Mutations in a nanobody against peptidyl-tRNA hydrolase

The target is a bilaterian peptidyl-tRNA hydrolase: MTSLVQYVVVRGDLYHKMKWPIGAMIAQACHACTSIICLYKDDPNVLEYTADLDNMRKVVLEAKDEENLCSLAEALQQNDVDSKLWIEQPENIATCLVTKPYKKEDVQRFFKNLKLFK

The starting nanobody, numbered sequentially along its chain, is: DVQLVESGGGLVQPGGSLRLSCAASGFTFRWWLNGWFRQAPGKEREFIGAINGSGSDTWYAYSEKGRFTISRDNSKNTLYLQMNSLRPEDTAVYYCAAAPGYELEEDAFRYWGQGTLVTVSS

Predicted complex (target, then binder):
Amino acid sequence: MTSLVQYVVVRGDLYHKMKWPIGAMIAQACHACTSIICLYKDDPNVLEYTADLDNMRKVVLEAKDEENLCSLAEALQQNDVDSKLWIEQPENIATCLVTKPYKKEDVQRFFKNLKLFK
Amino acid sequence: DVQLVESGGGLVQPGGSLRLSCAASGFTFRWWLNGWFRQAPGKEREFIGAINGSGSDTWYAYSEKGRFTISRDNSKNTLYLQMNSLRPEDTAVYYCAAAPGYELEEDAFRYWGQGTLVTVSS
Repeated sequence: MTSLVQYVVVRGDLYHKMKWPIGAMIAQACHACTSIICLYKDDPNVLEYTADLDNMRKVVLEAKDEENLCSLAEALQQNDVDSKLWIEQPENIATCLVTKPYKKEDVQRFFKNLKLFK
Repeated sequence: DVQLVESGGGLVQPGGSLRLSCAASGFTFRWWLNGWFRQAPGKEREFIGAINGSGSDTWYAYSEKGRFTISRDNSKNTLYLQMNSLRPEDTAVYYCAAAPGYELEEDAFRYWGQGTLVTVSS
């Protein structure tokens, strides 16, 4: 039985180069994840994923910079993979990309070259 | 629809120079990594080099160091390859390609042009 997973991609350069505090990094992922669940609240995958609130699996990955994040978001859109790109204010920059919950095999090809965020 | 269209290929004498262009459309060019590949007759396609969306970073195959220069003009959605000191072994079809990341392996490039032929001979 395949299970639904949510891919969460944060910008590594914000943490590693620009020295954003870890709490600020966590907030970006929280913003994106909350937003996409609300945007797709009636989606069958979201309904299945949130039906078991104790088992909402996520994979948290690292993009190198804003270009990496934005080109990935565009690639997902071009392939009909639903996602949310979080734009942080007041800076007006992309910080986190999150997918709707999907079966891992349906979307993993887009993320195979990204490393876990550490 | 995404398109990458190479131009500027042709016949050139050894020691000569040639500038290839790649016109991009159908995607947000400035966000994507773009690269050049080539395929000589009877050989596998090989990586030449790449440049990130902003143009701030470039990567070159070890064998091409110093002779080839990759650049981009994001206002014109165009990628360039300047080739100097051309040799007969540079004869190949040259391909423009785009990838949504920083992986330089061939399978990371999602979009490909049709190629432009460069022939280096006297």

All the structures and binding effects described here are computed predictions, and none has been measured.

We begin with Trp32Phe, in the binder's CDR1 loop. The tryptophan rests against target Ser71 and Ala75 and hydrogen-bonds to Glu74, all in a helix. The mutant is a poorer predicted binder than the starting design, which remains our incumbent. It has no reliable pose, but phenylalanine lacks tryptophan's ring NH, so losing the bond to Glu74 is a plausible cost.

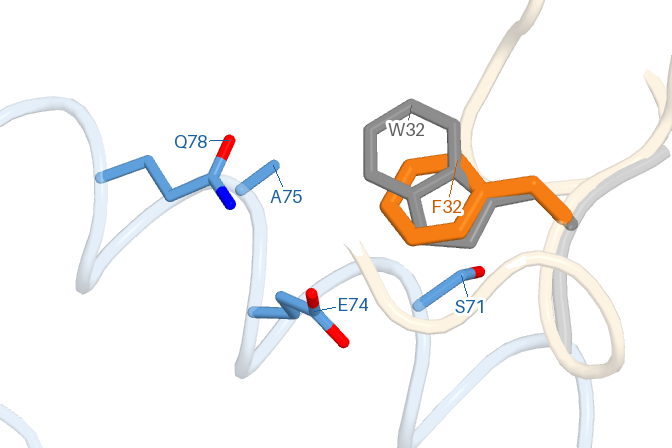
Trp32Phe beside target Ser71, Glu74, Ala75 and Gln78, with the old side chain gray, the new one orange and target residues blue. Each close-up shows one of several predicted models, with close polar atoms joined by dashes; the discussion ignores those that don't recur across predictions.

Also in CDR1 is Arg30Phe, at a residue with no consistent target contact. Predicted binding is sharply reduced, and the mutant cannot be placed with confidence. The contacts do not explain this, though a positive charge may be useful near an acidic stretch of the target.

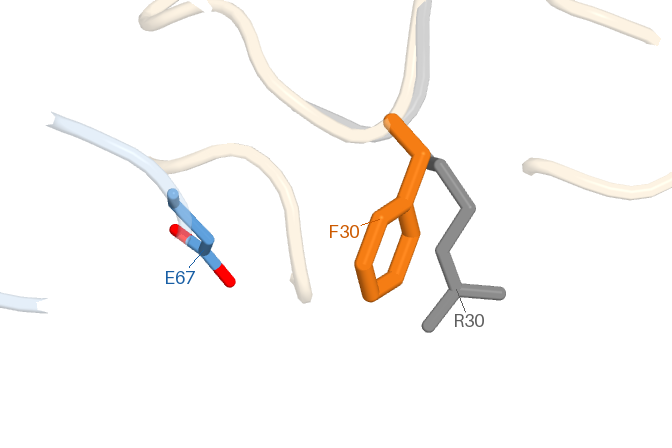
Arg30Phe, overlaid on the incumbent's pose, near target Glu67.

Now we move to CDR3 for Arg110Leu, replacing an arginine that hydrogen-bonds to target Asn79. The modelled interaction gets much stronger, and this mutant becomes the incumbent. The leucine only grazes target Ala75, so new packing hardly accounts for the gain. Perhaps holding a long, charged side chain here costs more than its hydrogen bond returns.

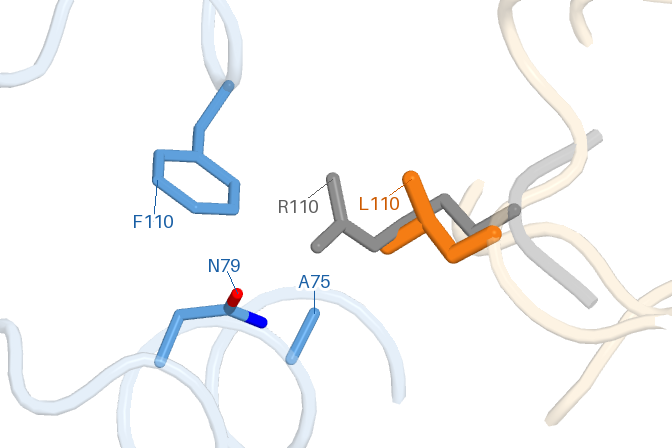
Arg110Leu with target Ala75, Asn79 and Phe110.

On that background, Glu103Asp shortens a CDR3 side chain that lies against Asn113, in a target loop. Predicted binding is improved, and we carry the mutation forward. The aspartate still meets Asn113 and adds a salt bridge to target Lys112, probably because the shorter chain positions its charge better.

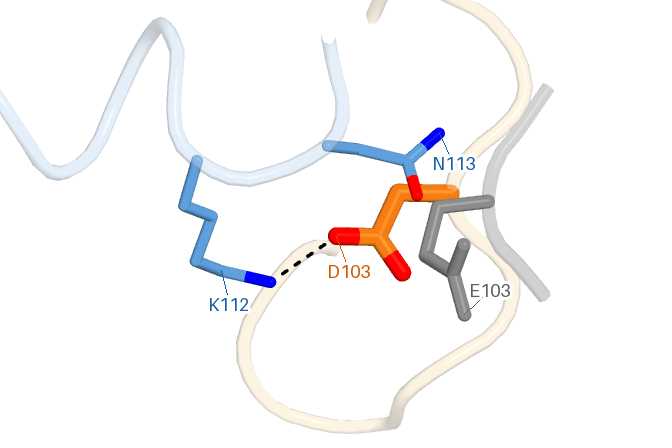
Glu103Asp with target Lys112 and Asn113.

The next mutant pairs Pro100Leu with Asp103Ser in CDR3. The proline sits against target Ser71 and Ala75, while the aspartate makes the contacts we have just seen. The pair scores far below the incumbent. Leu100 touches target Ala75 and Phe110 but not Ser71, and Ser103 keeps Asn113 without the salt bridge. Binder Trp32 also stops packing against target Glu74. A bulky leucine may shift the binder along the helix, but we cannot separate the two mutations.

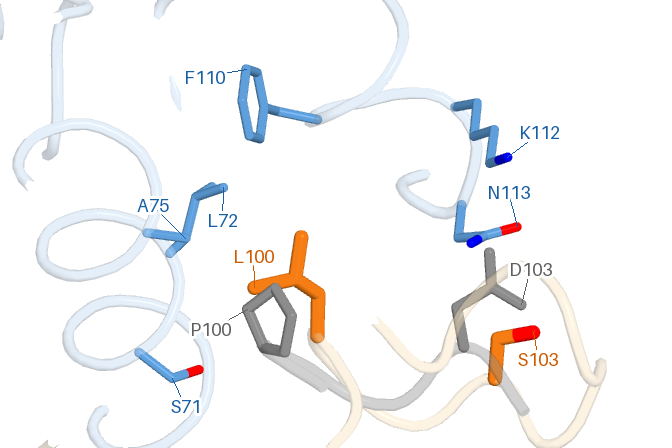
Pro100Leu and Asp103Ser with target Ser71, Ala75, Phe110, Lys112 and Asn113.

Consider Trp31Lys in CDR1 together with Tyr102Gln in CDR3. In the incumbent, the tryptophan covers target Glu66, Glu67, Cys70 and Ser71. The tyrosine lies across target Lys64, Asp65 and Asn68 and hydrogen-bonds to Asp65 and Glu67. This combination is predicted to weaken binding greatly, and it yields no dependable pose. Flexible polar chains probably cannot replace the broad faces of these rings, although either mutation could dominate.

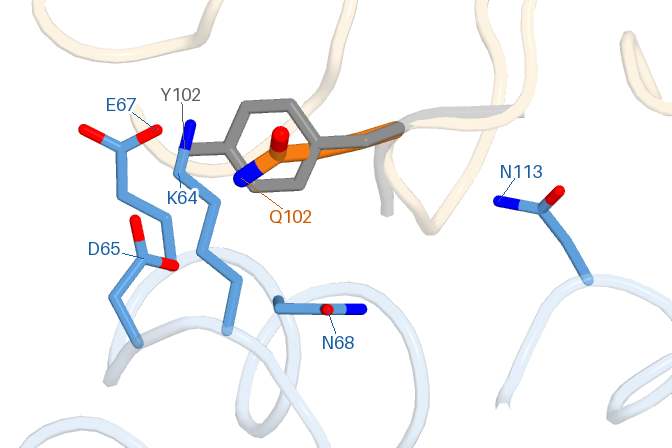
Tyr102Gln, overlaid on the incumbent's pose, with target Lys64, Asp65, Glu67 and Asn68.

Pro100Thr changes only the proline that meets target Ser71 and Ala75. Predicted binding is essentially unchanged, so the incumbent stays. Threonine contacts target Ser71 and Leu72 and makes backbone hydrogen bonds to Asn68 and Ser71. Those gains may be offset elsewhere, since binder Asn52 loses its bond to target Glu67 and binder Asp57 its salt bridge to target Lys64.

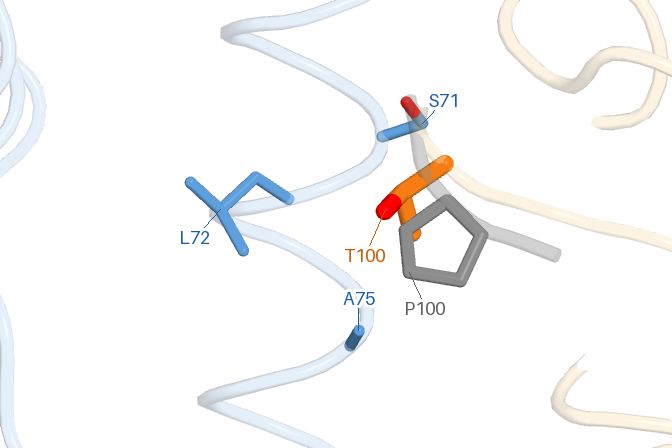
Pro100Thr with target Ser71, Leu72 and Ala75.

Next, Trp31Tyr comes with Asn52Ser in CDR2. The tryptophan spans target Glu66, Glu67, Cys70 and Ser71, and the asparagine hydrogen-bonds to Glu67. The modelled interaction gets weaker. Tyrosine retains most of the tryptophan's footprint but misses Glu66, and serine makes no lasting contact. Both side chains are smaller, so lost reach at either position could be responsible.

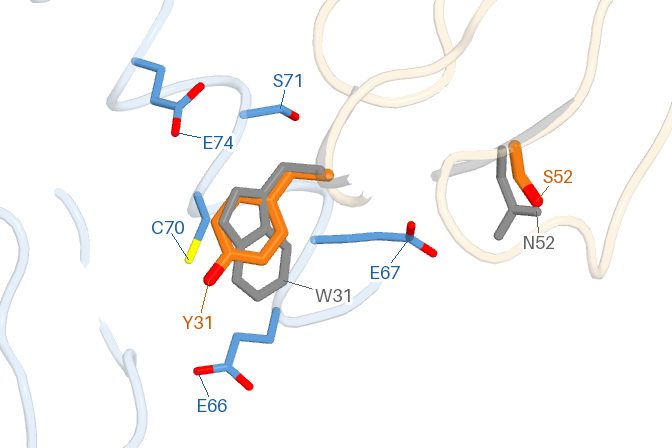
Trp31Tyr and Asn52Ser with target Glu66, Glu67, Cys70 and Ser71.

Trp31Arg replaces that same tryptophan, this time alongside Gly53Tyr in CDR2, where the glycine backbone hydrogen-bonds to target Glu67. The mutant is a far poorer predicted binder, with no trustworthy pose. Arginine might seem suited to the nearby glutamates, but any attraction is apparently outweighed by the loss of the ring, by crowding at position 53, or by both.

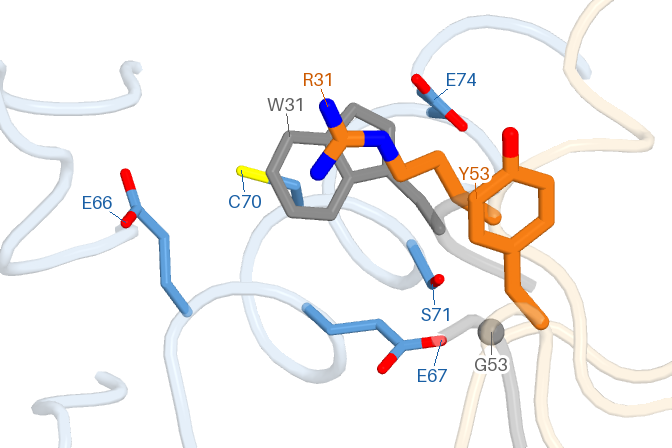
Trp31Arg and Gly53Tyr with target Glu66, Glu67, Cys70 and Ser71.

We turn to Trp32Tyr combined with Pro100Val. Both original residues rest on target Ser71 and Ala75, and the tryptophan also lies against Glu74 and hydrogen-bonds to it. The pair scores far below the incumbent. Tyrosine keeps a bond to Glu74 and adds one to the Ser71 backbone, but packs only against Ser71, while valine meets Ser71 and Leu72. Neither reaches Ala75, and binder Asn52 and Gly53 lose their bonds to target Glu67. Reduced coverage of the helix is a likely cost, though we cannot assign it to one mutation.

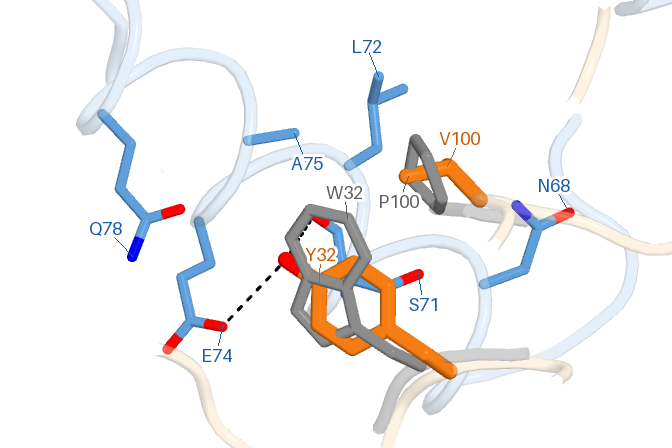
Trp32Tyr and Pro100Val with target Ser71, Leu72, Glu74 and Ala75.

What about Asn52His alone, at the asparagine that bonds to target Glu67? It scores about level with the incumbent and is not kept. Histidine only brushes Glu67, and binder Gly53 and Tyr102 lose their hydrogen bonds to that residue. Meanwhile, binder Trp31 gains a backbone bond to target Ser71 and contact with Glu74, which may compensate.

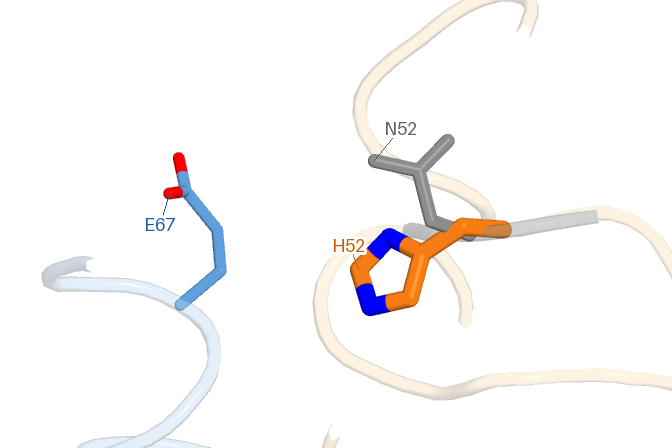
Asn52His with target Glu67.

One residue along, Gly53Asn adds a side chain where the binder's backbone bonds to target Glu67. Predicted binding is greatly reduced, and the pose is uncertain. With this position now changed alone, we can infer that the loop needs either glycine's small size or its unusual backbone freedom to approach the glutamate.

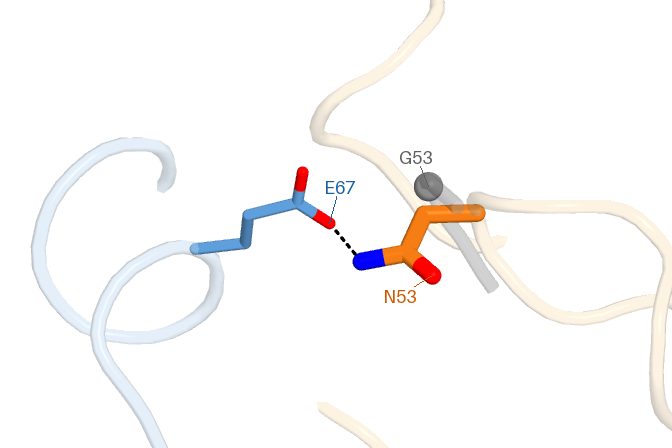
Gly53Asn with target Glu67.

Back in CDR1, Phe27Lys replaces a ring that makes only glancing contact with target Glu74 and Gln78. The mutant scores far below the incumbent and has no well-defined placement. Such light contacts do not explain so large an effect. The phenylalanine may instead support the fold of CDR1, a hydrophobic job for which lysine is poorly suited.

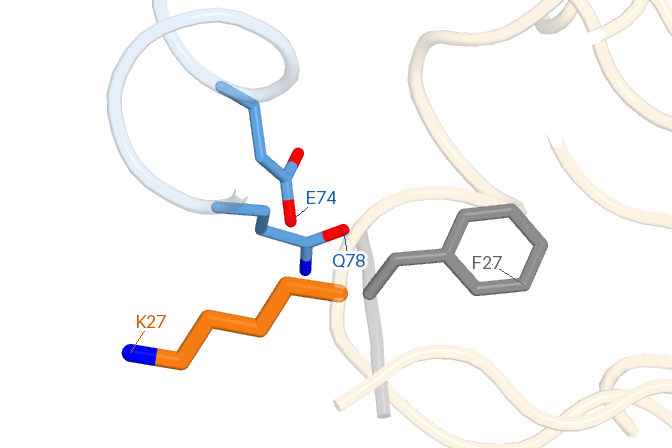
Phe27Lys with target Glu74 and Gln78.

Tyr102Asp exchanges the CDR3 ring that lies over target Lys64, Asp65 and Asn68 and bonds to Asp65 and Glu67. The modelled interaction gets much weaker. Aspartate just skims Lys64 and Asn68, and the tyrosine's hydrogen bonds are gone. It is probably too short to fill the space, and it brings a negative charge toward acidic target residues.

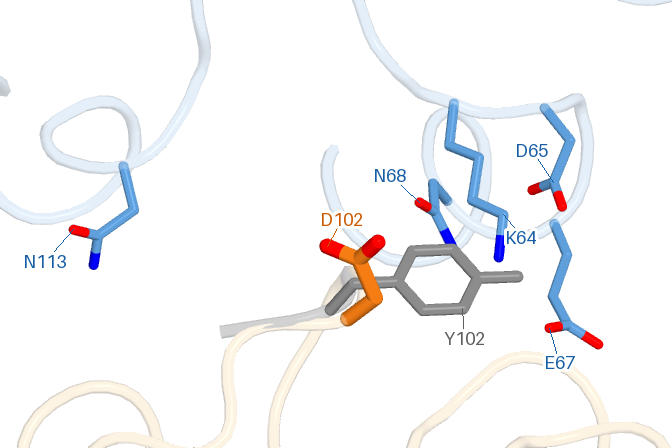
Tyr102Asp with target Lys64, Asp65, Glu67 and Asn68.

Now take Asn34Met in CDR1 with Asp103Gly in CDR3. The asparagine has no persistent target contact, while the aspartate pairs with target Lys112 and leans on Asn113. This mutant is a better predicted binder, and both mutations pass into the new incumbent. Met34 makes no regular contact either, and Gly103 gives up the salt bridge and scarcely reaches Asn113. Binder Trp31 trades target Glu67 for Glu74, and binder Asn52 loses its bond to Glu67. These contacts offer no clear explanation. Methionine might improve the nanobody's internal packing, or glycine might relax CDR3, but neither is tested alone. We do see that the salt bridge from position 103 is dispensable in this setting.

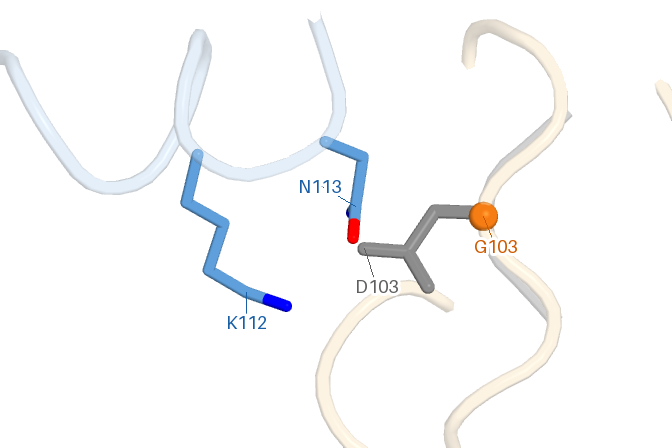
Asp103Gly with target Lys112 and Asn113.

In this incumbent, binder Trp31 rests on target Cys70, Ser71 and Glu74, and the next mutation is Trp31Asp. It is predicted to weaken binding severely, and no convincing pose emerges. The likely reason is that it removes a broad packing surface while putting a carboxylate near target Glu67 and Glu74.

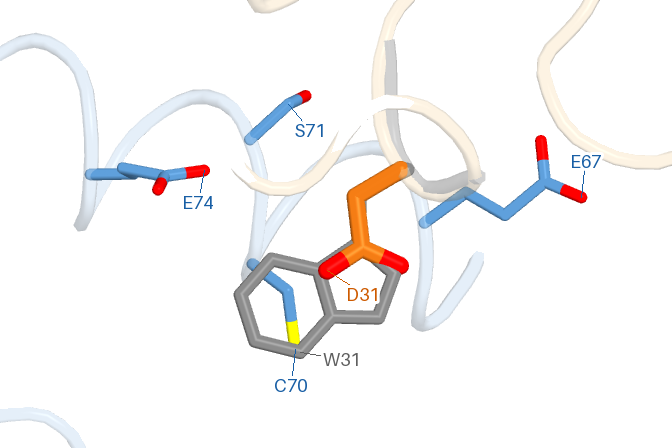
Trp31Asp, overlaid on the incumbent's pose, with target Glu67, Cys70, Ser71 and Glu74.

Trp31Tyr with Trp32Phe puts other aromatic rings at both positions. Trp31 has the contacts just described, and Trp32 lies against target Ser71, Glu74 and Ala75 while hydrogen-bonding to Glu74. Predicted binding is heavily reduced. Tyr31 no longer reaches Glu74, and Phe32 keeps the packing without the hydrogen bond. In CDR2, binder Gly53 and Ser54 also lose bonds to target Glu67. Trp32Phe is unfavorable alone in the starting design, so it probably contributes here, while the tyrosine's share is unknown.

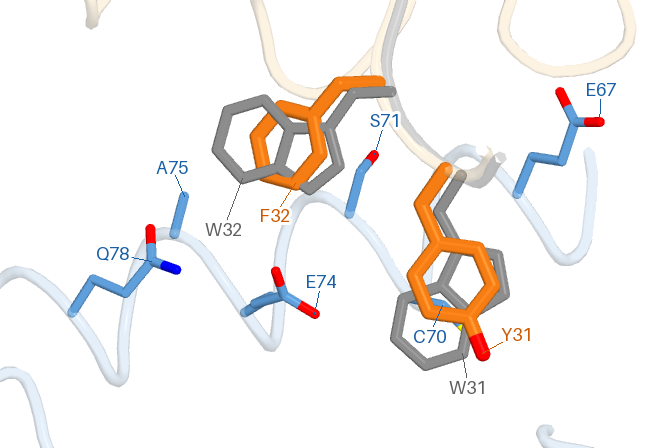
Trp31Tyr and Trp32Phe with target Glu67, Cys70, Ser71, Glu74 and Ala75.

Trp32His offers a different NH-bearing ring where the tryptophan covers target Ser71, Glu74 and Ala75. The mutant is a much poorer predicted binder than the incumbent. Histidine rests only on Ser71 and makes no hydrogen bond to Glu74. Having a donor is apparently not enough if the ring is too small to deliver it and cover the helix.

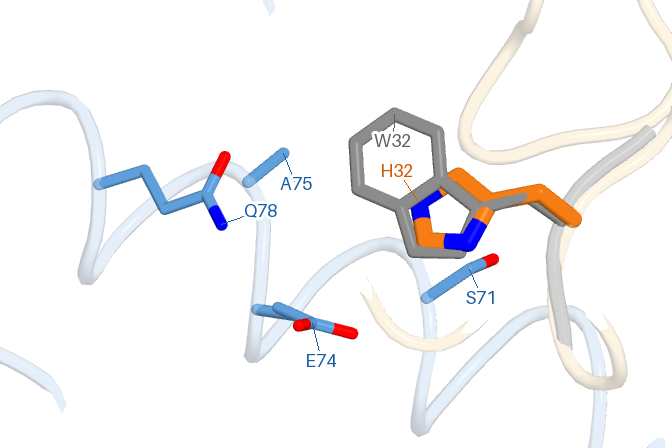
Trp32His with target Ser71, Glu74, Ala75 and Gln78.

Trp32Ser puts a hydroxyl side chain in place of that same tryptophan, with its helix packing and its bond to target Glu74. The modelled interaction gets far weaker. Serine makes only faint contact with target Ser71, and binder Gly53 and Ser54 lose bonds to target Glu67. Removing the ring probably leaves a gap and lets the neighboring loop shift.

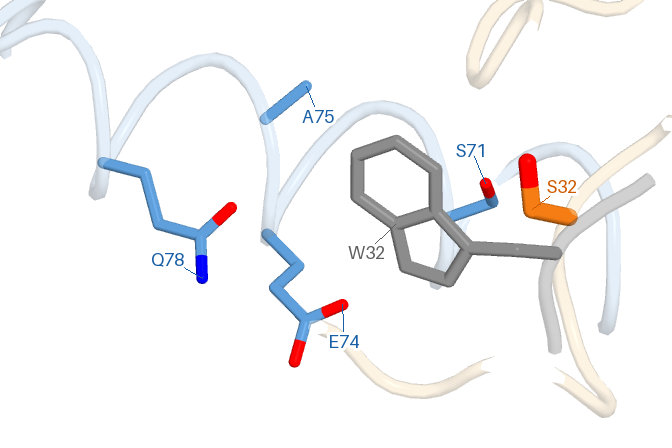
Trp32Ser with target Ser71, Glu74, Ala75 and Gln78.

The best design overall is therefore the incumbent that differs from the start by Asn34Met, Glu103Gly and Arg110Leu. It is a far better predicted binder than the starting nanobody, and its interface is modelled with confidence.

Its sequence is: DVQLVESGGGLVQPGGSLRLSCAASGFTFRWWLMGWFRQAPGKEREFIGAINGSGSDTWYAYSEKGRFTISRDNSKNTLYLQMNSLRPEDTAVYYCAAAPGYGLEEDAFLYWGQGTLVTVSS

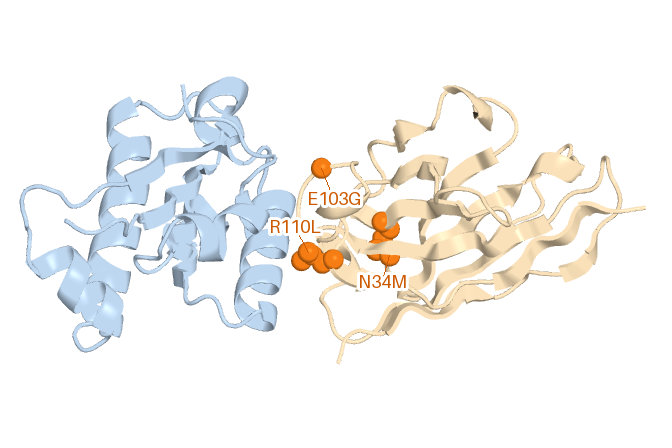
The whole final complex, with the target pale blue, the binder pale orange and the side chains that differ from the start shown as orange spheres.

So what does this target want from a binder? The predictions favor broad aromatic cover of the target helix from Cys70 to Ala75, supplied by binder Trp31 and Trp32, with the latter also donating a hydrogen bond to target Glu74. Every mutant that replaces either tryptophan scores lower, even with another aromatic ring. They also favor binder Tyr102, which combines packing over target Lys64, Asp65 and Asn68 with hydrogen bonds to Asp65 and Glu67, and a glycine at binder position 53, whose backbone joins Ser54 in holding target Glu67.

Around this core, binder Thr28 bonds to target Glu74, binder Gly26 and Tyr111 bond to target Gln78, and binder Asp57 and Asp107 pair with target Lys64 and Lys112 respectively, though none of these binder positions is tested by mutation. The predictions prefer leucine to arginine at binder position 110 and accept proline or threonine at 100 and asparagine or histidine at 52. At 103 they prefer aspartate to glutamate, and glycine does better still when accompanied by Met34.

The changes to avoid, according to these predictions, are smaller or charged residues in place of binder Trp31, Trp32 or Tyr102, and an added side chain at position 53. The models also favor keeping binder Phe27 and Arg30, which barely engage the target but whose tested replacements are predicted to cost a great deal of binding.